The target is a thioredoxin family protein from Bacillus.

Target sequence: MVVEEWQEIRTGDIMKHKELALFLFTPICGTCKLAEKMLTVIQELLPDFPIKKVNLNYTPELASEWEIQSVPCLLLFKHGVLIKKIFAFQSVDYLYKEIKYLCSTEE

Starting nanobody binder, numbered sequentially along its chain: QVQLQESGGGLVQAGGSLRLSCVASGRTLSNHEMVWFRQAPGKERKFVAAIKGRTTVYAESVKGRFTISRDNAKNTVHLQMNSLKPEDTAVYYCHSFLLGLREHYWGKGTQVTVSS

A model of the two together, with the target as the first chain:
Amino acid sequence: MVVEEWQEIRTGDIMKHKELALFLFTPICGTCKLAEKMLTVIQELLPDFPIKKVNLNYTPELASEWEIQSVPCLLLFKHGVLIKKIFAFQSVDYLYKEIKYLCSTEE
Amino acid sequence: QVQLQESGGGLVQAGGSLRLSCVASGRTLSNHEMVWFRQAPGKERKFVAAIKGRTTVYAESVKGRFTISRDNAKNTVHLQMNSLKPEDTAVYYCHSFLLGLREHYWGKGTQVTVSS
């Protein structure tokens, strides 16, 4: 399983998922490669959970919109609402628990 | 106030070379990630190459043919394009990005046309 890249993000794309994780990166970011590998493992464990990646070079204005100060960054959305921003990925276990918690919460 | 100006585009035959330059004015961008993008007619803008400090990254389609470099004293970024192909035909844009300050700037672009 590979994490699908979205070049352009629109509100409608986010809204069509009950839960969604967006991974923000840039190609020059060395630590982003490790972060992506961790998310690939998560995708294998949760194949039906949507994880998408976004190169902020294409859409740098999103950094201001979501107040993003560093990459790698994982954004957790529920019904199009940003619930959590994760900058310290810590471990696969940590990310897995955060995503499972997101999925277990009622709106 | 900050402006990026690309230059060095033009018409070249396949197999030829071009050197693009991007000069920044109004602000020193030495700490910025500098990126080249290109956009062919009717297509999405595509990543070409990036440089930050001494680290460089290339799109797979240009690896081995293009070289990005930076002259901080002149506040300039270059893209050396060798072994050009018709598929490289596009408007090439210079982009500057400093995420920590949420700063980004785009140049106006320079046309590169590669004929068969």

Every structure and binding outcome described here is a computed prediction rather than a measurement.

How does a variant carrying T55F and R102I stack up against the template, the best design so far and at present the starting nanobody? It is predicted to bind less well, and the template stays. In the template, T55 in CDR2 rests against target I28, while R102 in CDR3 lies along target A63, S64 and E67. The variant has no reliable modelled pose, so its new contacts are unknown. Phenylalanine may crowd I28, or isoleucine may be a poor match for the polar S64 and E67, but the two mutations cannot be judged separately.

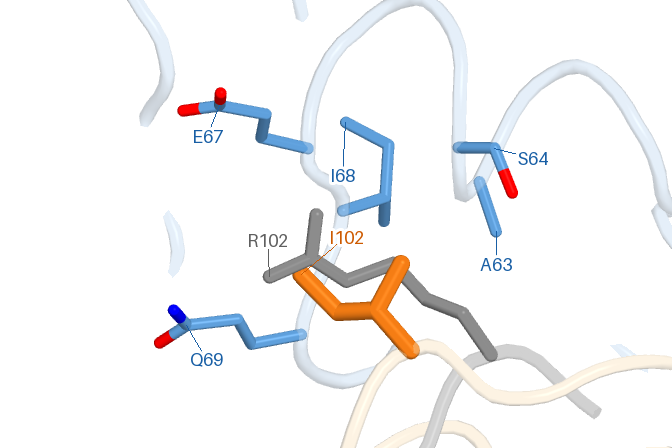
R102I near target A63, S64, E67, I68 and Q69, with the old side chain in gray, the new one in orange and target residues in blue, as in every close-up. The close-ups each come from a single predicted structure, whose polar contacts are dashed; the discussion ignores those that don't recur across predictions.

Is F97W a gain-of-affinity mutation? No, predicted affinity falls sharply. The template's F97, in CDR3, sets its ring against target T26, L56 and P60, a largely nonpolar patch. Tryptophan is also aromatic, yet the variant cannot be placed on the target with confidence. Its larger double ring probably needs more room than the patch offers.

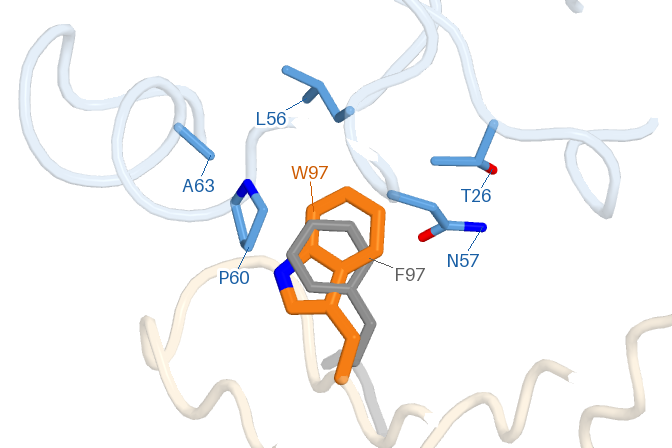
F97W near target T26, L56, N57, P60 and A63.

Is binding to the target enhanced by L99Y? No, it is predicted to be greatly diminished. In CDR3, L99 nestles against target L56 and the loop residues Q69, S70 and V71. With tyrosine there, no dependable pose emerges. A long, rigid ring tipped with a hydroxyl may be hard to fit where a smaller aliphatic side chain sits.

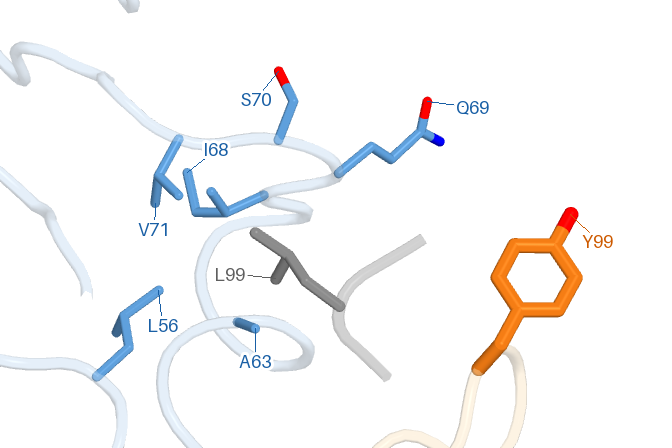
L99Y laid onto the template's pose, near target L56, A63, I68, Q69, S70 and V71.

What does V35F do to the binder's recognition of the target? Predicted recognition suffers badly. V35, in CDR1, only grazes target N57, and the phenylalanine variant has no convincing placement. A light contact need not mean spare room. Target N57 also meets the binder's E33 and F37, so a bulky ring here could disturb those neighboring interactions.

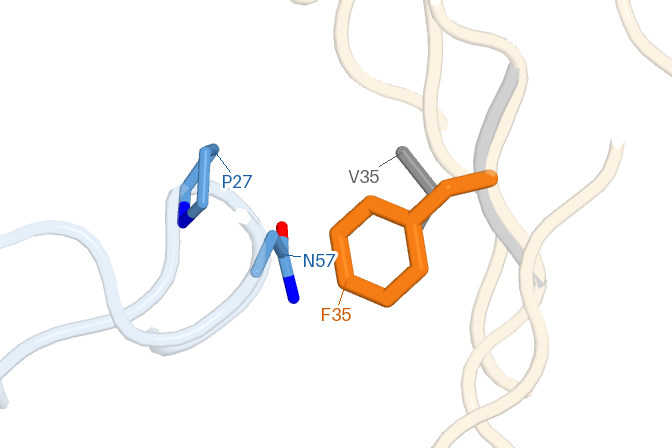
V35F laid onto the template's pose, near target P27 and N57.

Is it true that E33H would leave binding unaffected? No, binding is expected to drop steeply. E33, in CDR1, hydrogen-bonds to target T26 and N57 and leans on target I28. Its carboxylate is well suited to accepting hydrogen bonds from a hydroxyl and an amide. The histidine variant yields no trustworthy pose, plausibly because an imidazole ring cannot reproduce glutamate's reach, charge and bonding geometry.

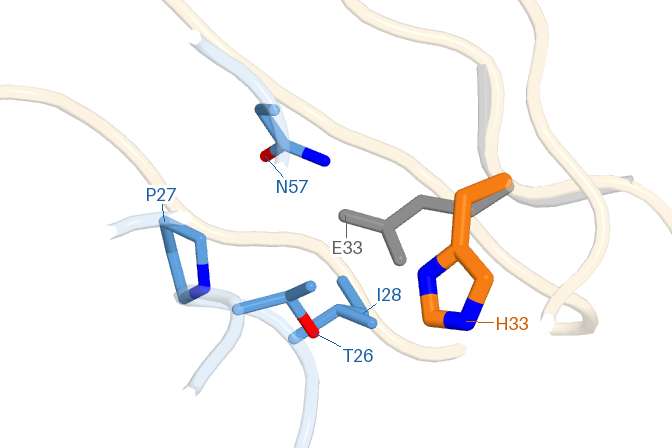
E33H laid onto the template's pose, near target T26, P27, I28 and N57.

Is there any binding penalty from T56V? None is predicted, and no bonus either, so the template keeps its threonine. This CDR2 position just brushes target I28, both before and after the mutation. Valine has nearly the same shape as threonine, with a methyl in place of the hydroxyl, and that difference appears to matter little at the edge of the interface.

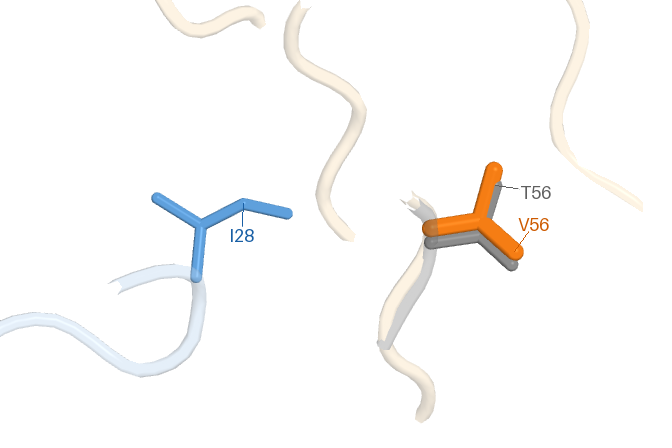
T56V near target I28.

How does the V57I variant compare with the template on binding? It is predicted to fall far behind. The binder's V57, in CDR2, sits against target P27 and I28, a hydrophobic pair on a loop. Isoleucine keeps the chemistry and adds just one carbon, yet the modelled complex becomes unreliable. This suggests a close fit with little room for extra bulk.

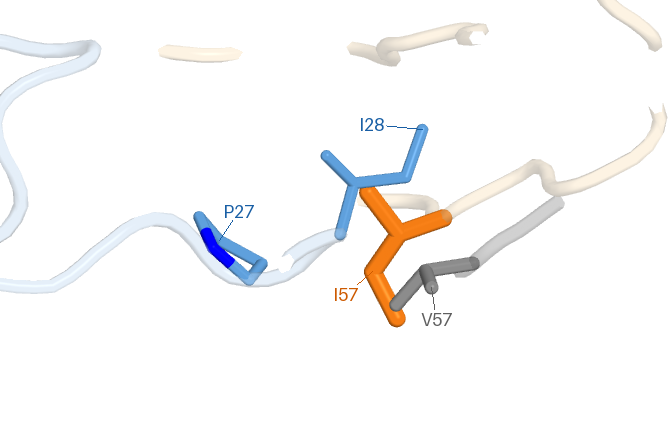
V57I near target P27 and I28.

Do V35H and V57A together bring a gain in affinity? No, computed affinity is much reduced, and the starting nanobody remains the template. The original valines lie lightly against target N57 and firmly against target P27 and I28, respectively, and the variant has no dependable pose. Histidine may crowd position 35, as phenylalanine seemed to, while alanine may be too short to cover the hydrophobic pair. Either or both could be responsible.

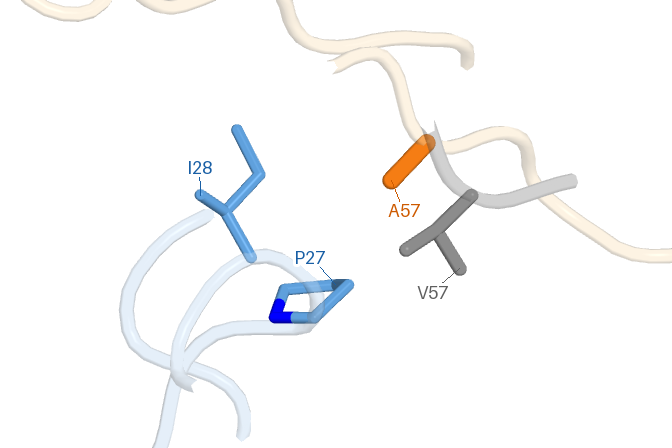
V57A near target P27 and I28.

Is binding enhanced by combining L99I with R102N? Yes, predicted binding is enhanced, and this variant becomes the template. I99 keeps leucine's contacts with target Q69 and S70, leaves target L56 and V71, and picks up target I68. N102 stays against target S64 but gives up arginine's packing with target A63 and E67.

Isoleucine branches closer to the backbone than leucine, which may suit the target's 68–70 loop, and a shorter polar residue at 102 may settle more easily than a long, flexible arginine. Neither mutation is tested alone in this round, so the gain belongs to the pair.

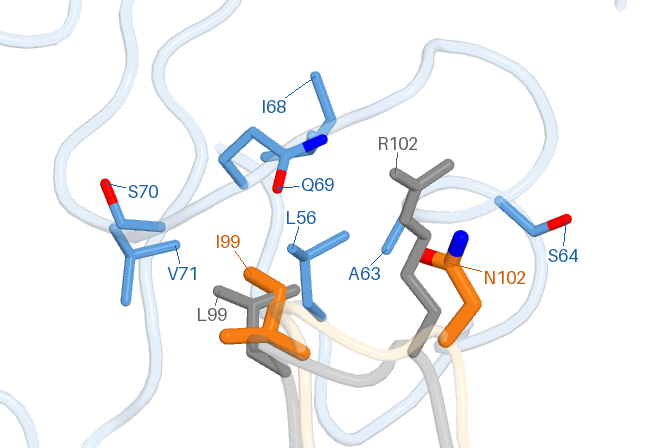
L99I and R102N near target L56, A63, S64, I68, Q69, S70 and V71.

How does G100A affect recognition of the target? Recognition is predicted to improve, and the mutation joins the template. Position 100, in CDR3, makes only glancing contact with target Q69 as either glycine or alanine. The differences appear elsewhere: I99 now also reaches target A63, and framework R45 regains a backbone hydrogen bond to target Q7 that the starting design had. Alanine allows fewer backbone conformations than glycine, so it may help by steadying the loop.

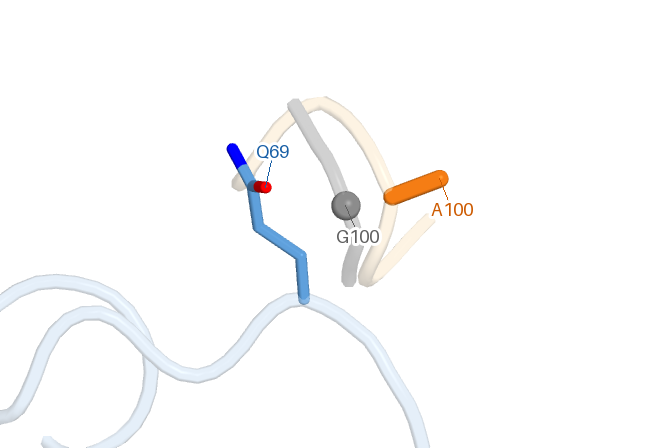
G100A near target Q69.

Would F97S leave binding unaffected? No, a large drop is predicted. Serine removes the ring that covers target T26, L56 and P60, and the variant finds no credible pose. A small polar side chain would likely leave that patch unfilled. Taken with F97W, this suggests that the position tolerates neither much more bulk nor much less.

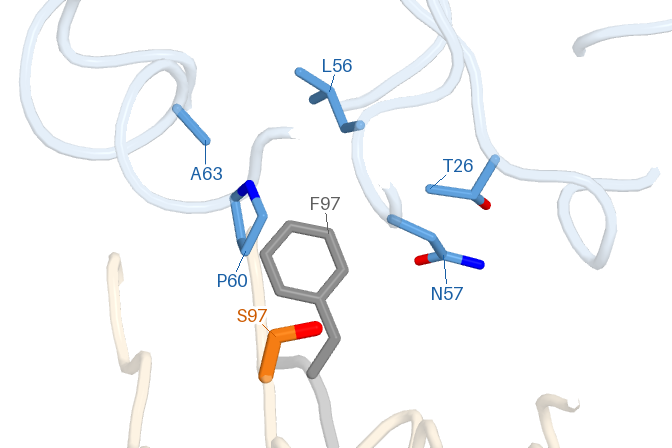
F97S near target T26, L56, N57, P60 and A63.

Does I99P carry a binding penalty? Yes, the predicted penalty is heavy. Proline still touches target I68, Q69 and S70, but the contact with target A63 is lost and the binder adopts a different pose. Proline restricts the backbone and lacks an amide hydrogen, so it may reshape CDR3. Touching many of the same residues does not guarantee an equally good fit.

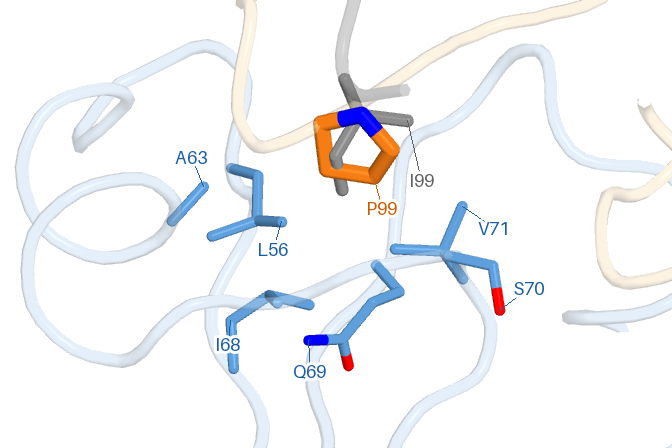
I99P near target L56, A63, I68, Q69, S70 and V71.

Where does a variant with F97M and A100L stand against the template? It is far behind in predicted binding. The template has F97 on target T26, L56 and P60, and A100 skimming target Q69, while the variant cannot be placed reliably. Methionine is hydrophobic but lacks a flat, rigid face, and leucine may be too large for the loop at 100. Their separate effects are unknown, although a cost from methionine would fit the other rounds at 97.

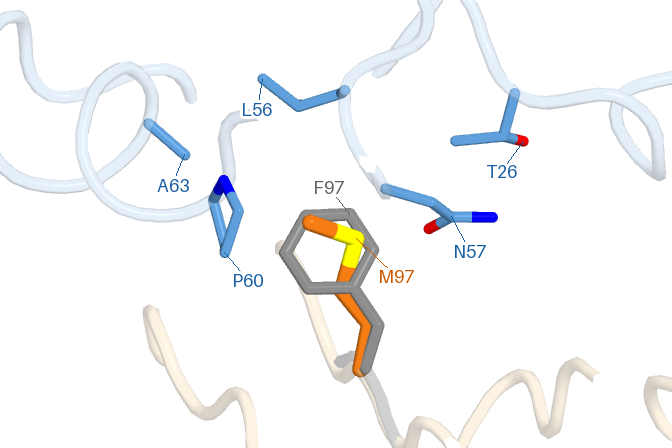
F97M near target T26, L56, N57, P60 and A63.

Do E33D and I99F together raise affinity? No, they are predicted to lower it greatly. In the template, E33 hydrogen-bonds to target T26 and N57, and I99 lies against target A63, I68, Q69 and S70. No secure pose is found for the variant. Aspartate keeps the charge but may be too short to make glutamate's bonds, while phenylalanine may repeat the apparent crowding of L99Y. This round cannot tell those explanations apart.

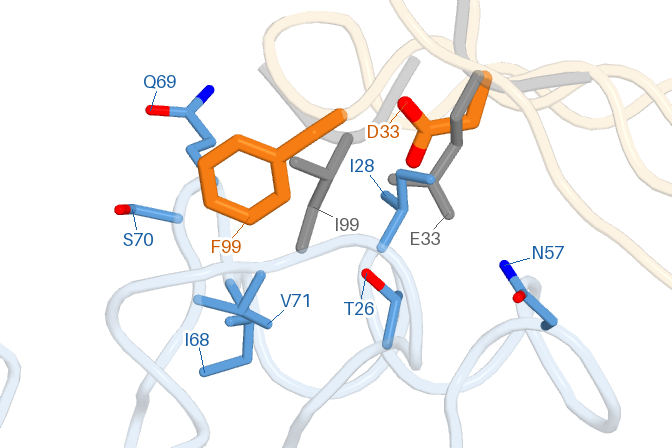
I99F and E33D laid onto the template's pose, near target T26, I28, N57, I68, Q69, S70 and V71.

Is binding enhanced by F97Y? No, computed binding is much diminished. Tyrosine adds only a hydroxyl to the ring that rests on target T26, L56 and P60, yet the pose becomes uncertain. The hydroxyl may clash, or be buried without a hydrogen-bond partner. The patch seems to select for both the size and the nonpolar character of phenylalanine.

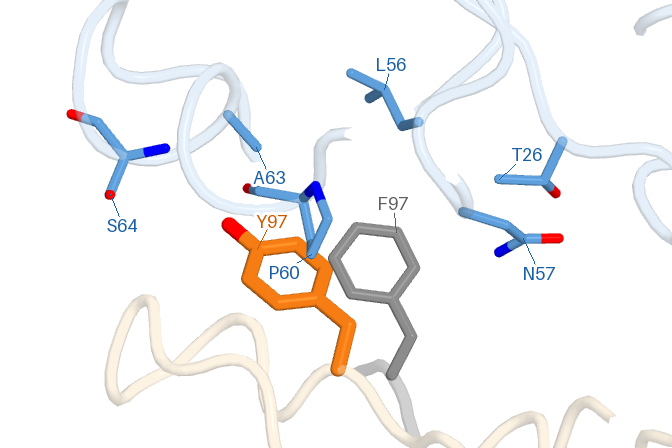
F97Y laid onto the template's pose, near target T26, L56, N57, P60, A63 and S64.

What is the effect of N102H on recognition of the target? Predicted recognition improves, and the variant becomes the template. By this stage, N102 touches target S64 and hydrogen-bonds to the backbone of target I68. Histidine keeps both interactions, adds hydrogen bonds to target Q69 and the backbone of target A63, and restores the packing against target A63 and E67 that arginine had. Its compact ring seems to combine the surface coverage of arginine with the short polar reach of asparagine.

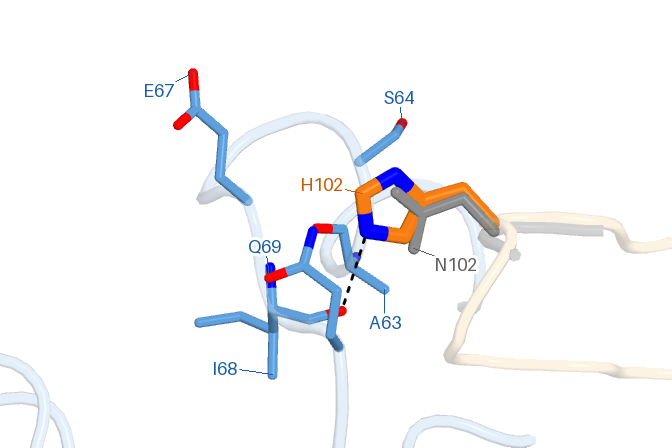
N102H near target A63, S64, E67, I68 and Q69.

The best design overall carries L99I, G100A and R102H, all in CDR3. It is predicted to bind far better than the starting nanobody, with a confidently modelled interface.

Final sequence: QVQLQESGGGLVQAGGSLRLSCVASGRTLSNHEMVWFRQAPGKERKFVAAIKGRTTVYAESVKGRFTISRDNAKNTVHLQMNSLKPEDTAVYYCHSFLIALHEHYWGKGTQVTVSS

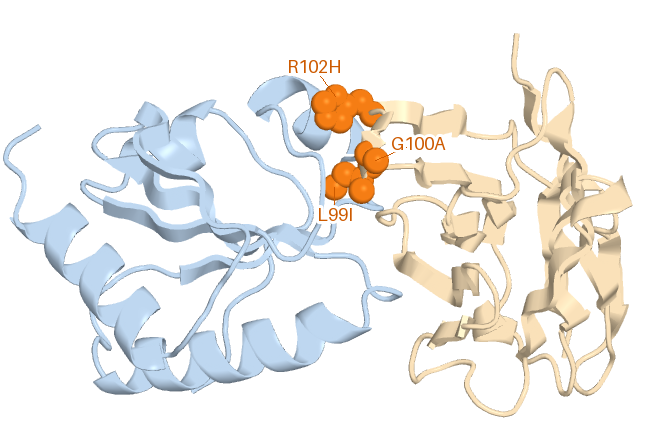
The whole final complex, with the target in pale blue, the binder in pale orange and the side chains that differ from the start as orange spheres.

The predictions favor a binder that keeps a closely fitted core: glutamate at 33 to hydrogen-bond with target T26 and N57, phenylalanine at 97 to cover target T26, L56 and P60, and valine at 57 against target P27 and I28. Around that core, framework F37 and F47 meet target Y58, E44 and R45 hydrogen-bond to target Q7, and H95 and H104 rest on target P60. These supporting positions are never mutated, so their preferences remain untested.

Along the target's stretch from A63 to S70, the predictions favor a branched aliphatic residue such as isoleucine at 99, alanine at 100, and a compact hydrogen-bonding ring, histidine, at 102. Binder position 56 accepts either threonine or valine. The predictions argue against aromatic rings at 35 or 99, proline at 99, and replacing E33, V57 or F97, where even one added carbon at 57 or one hydroxyl at 97 is expected to cost a great deal of binding.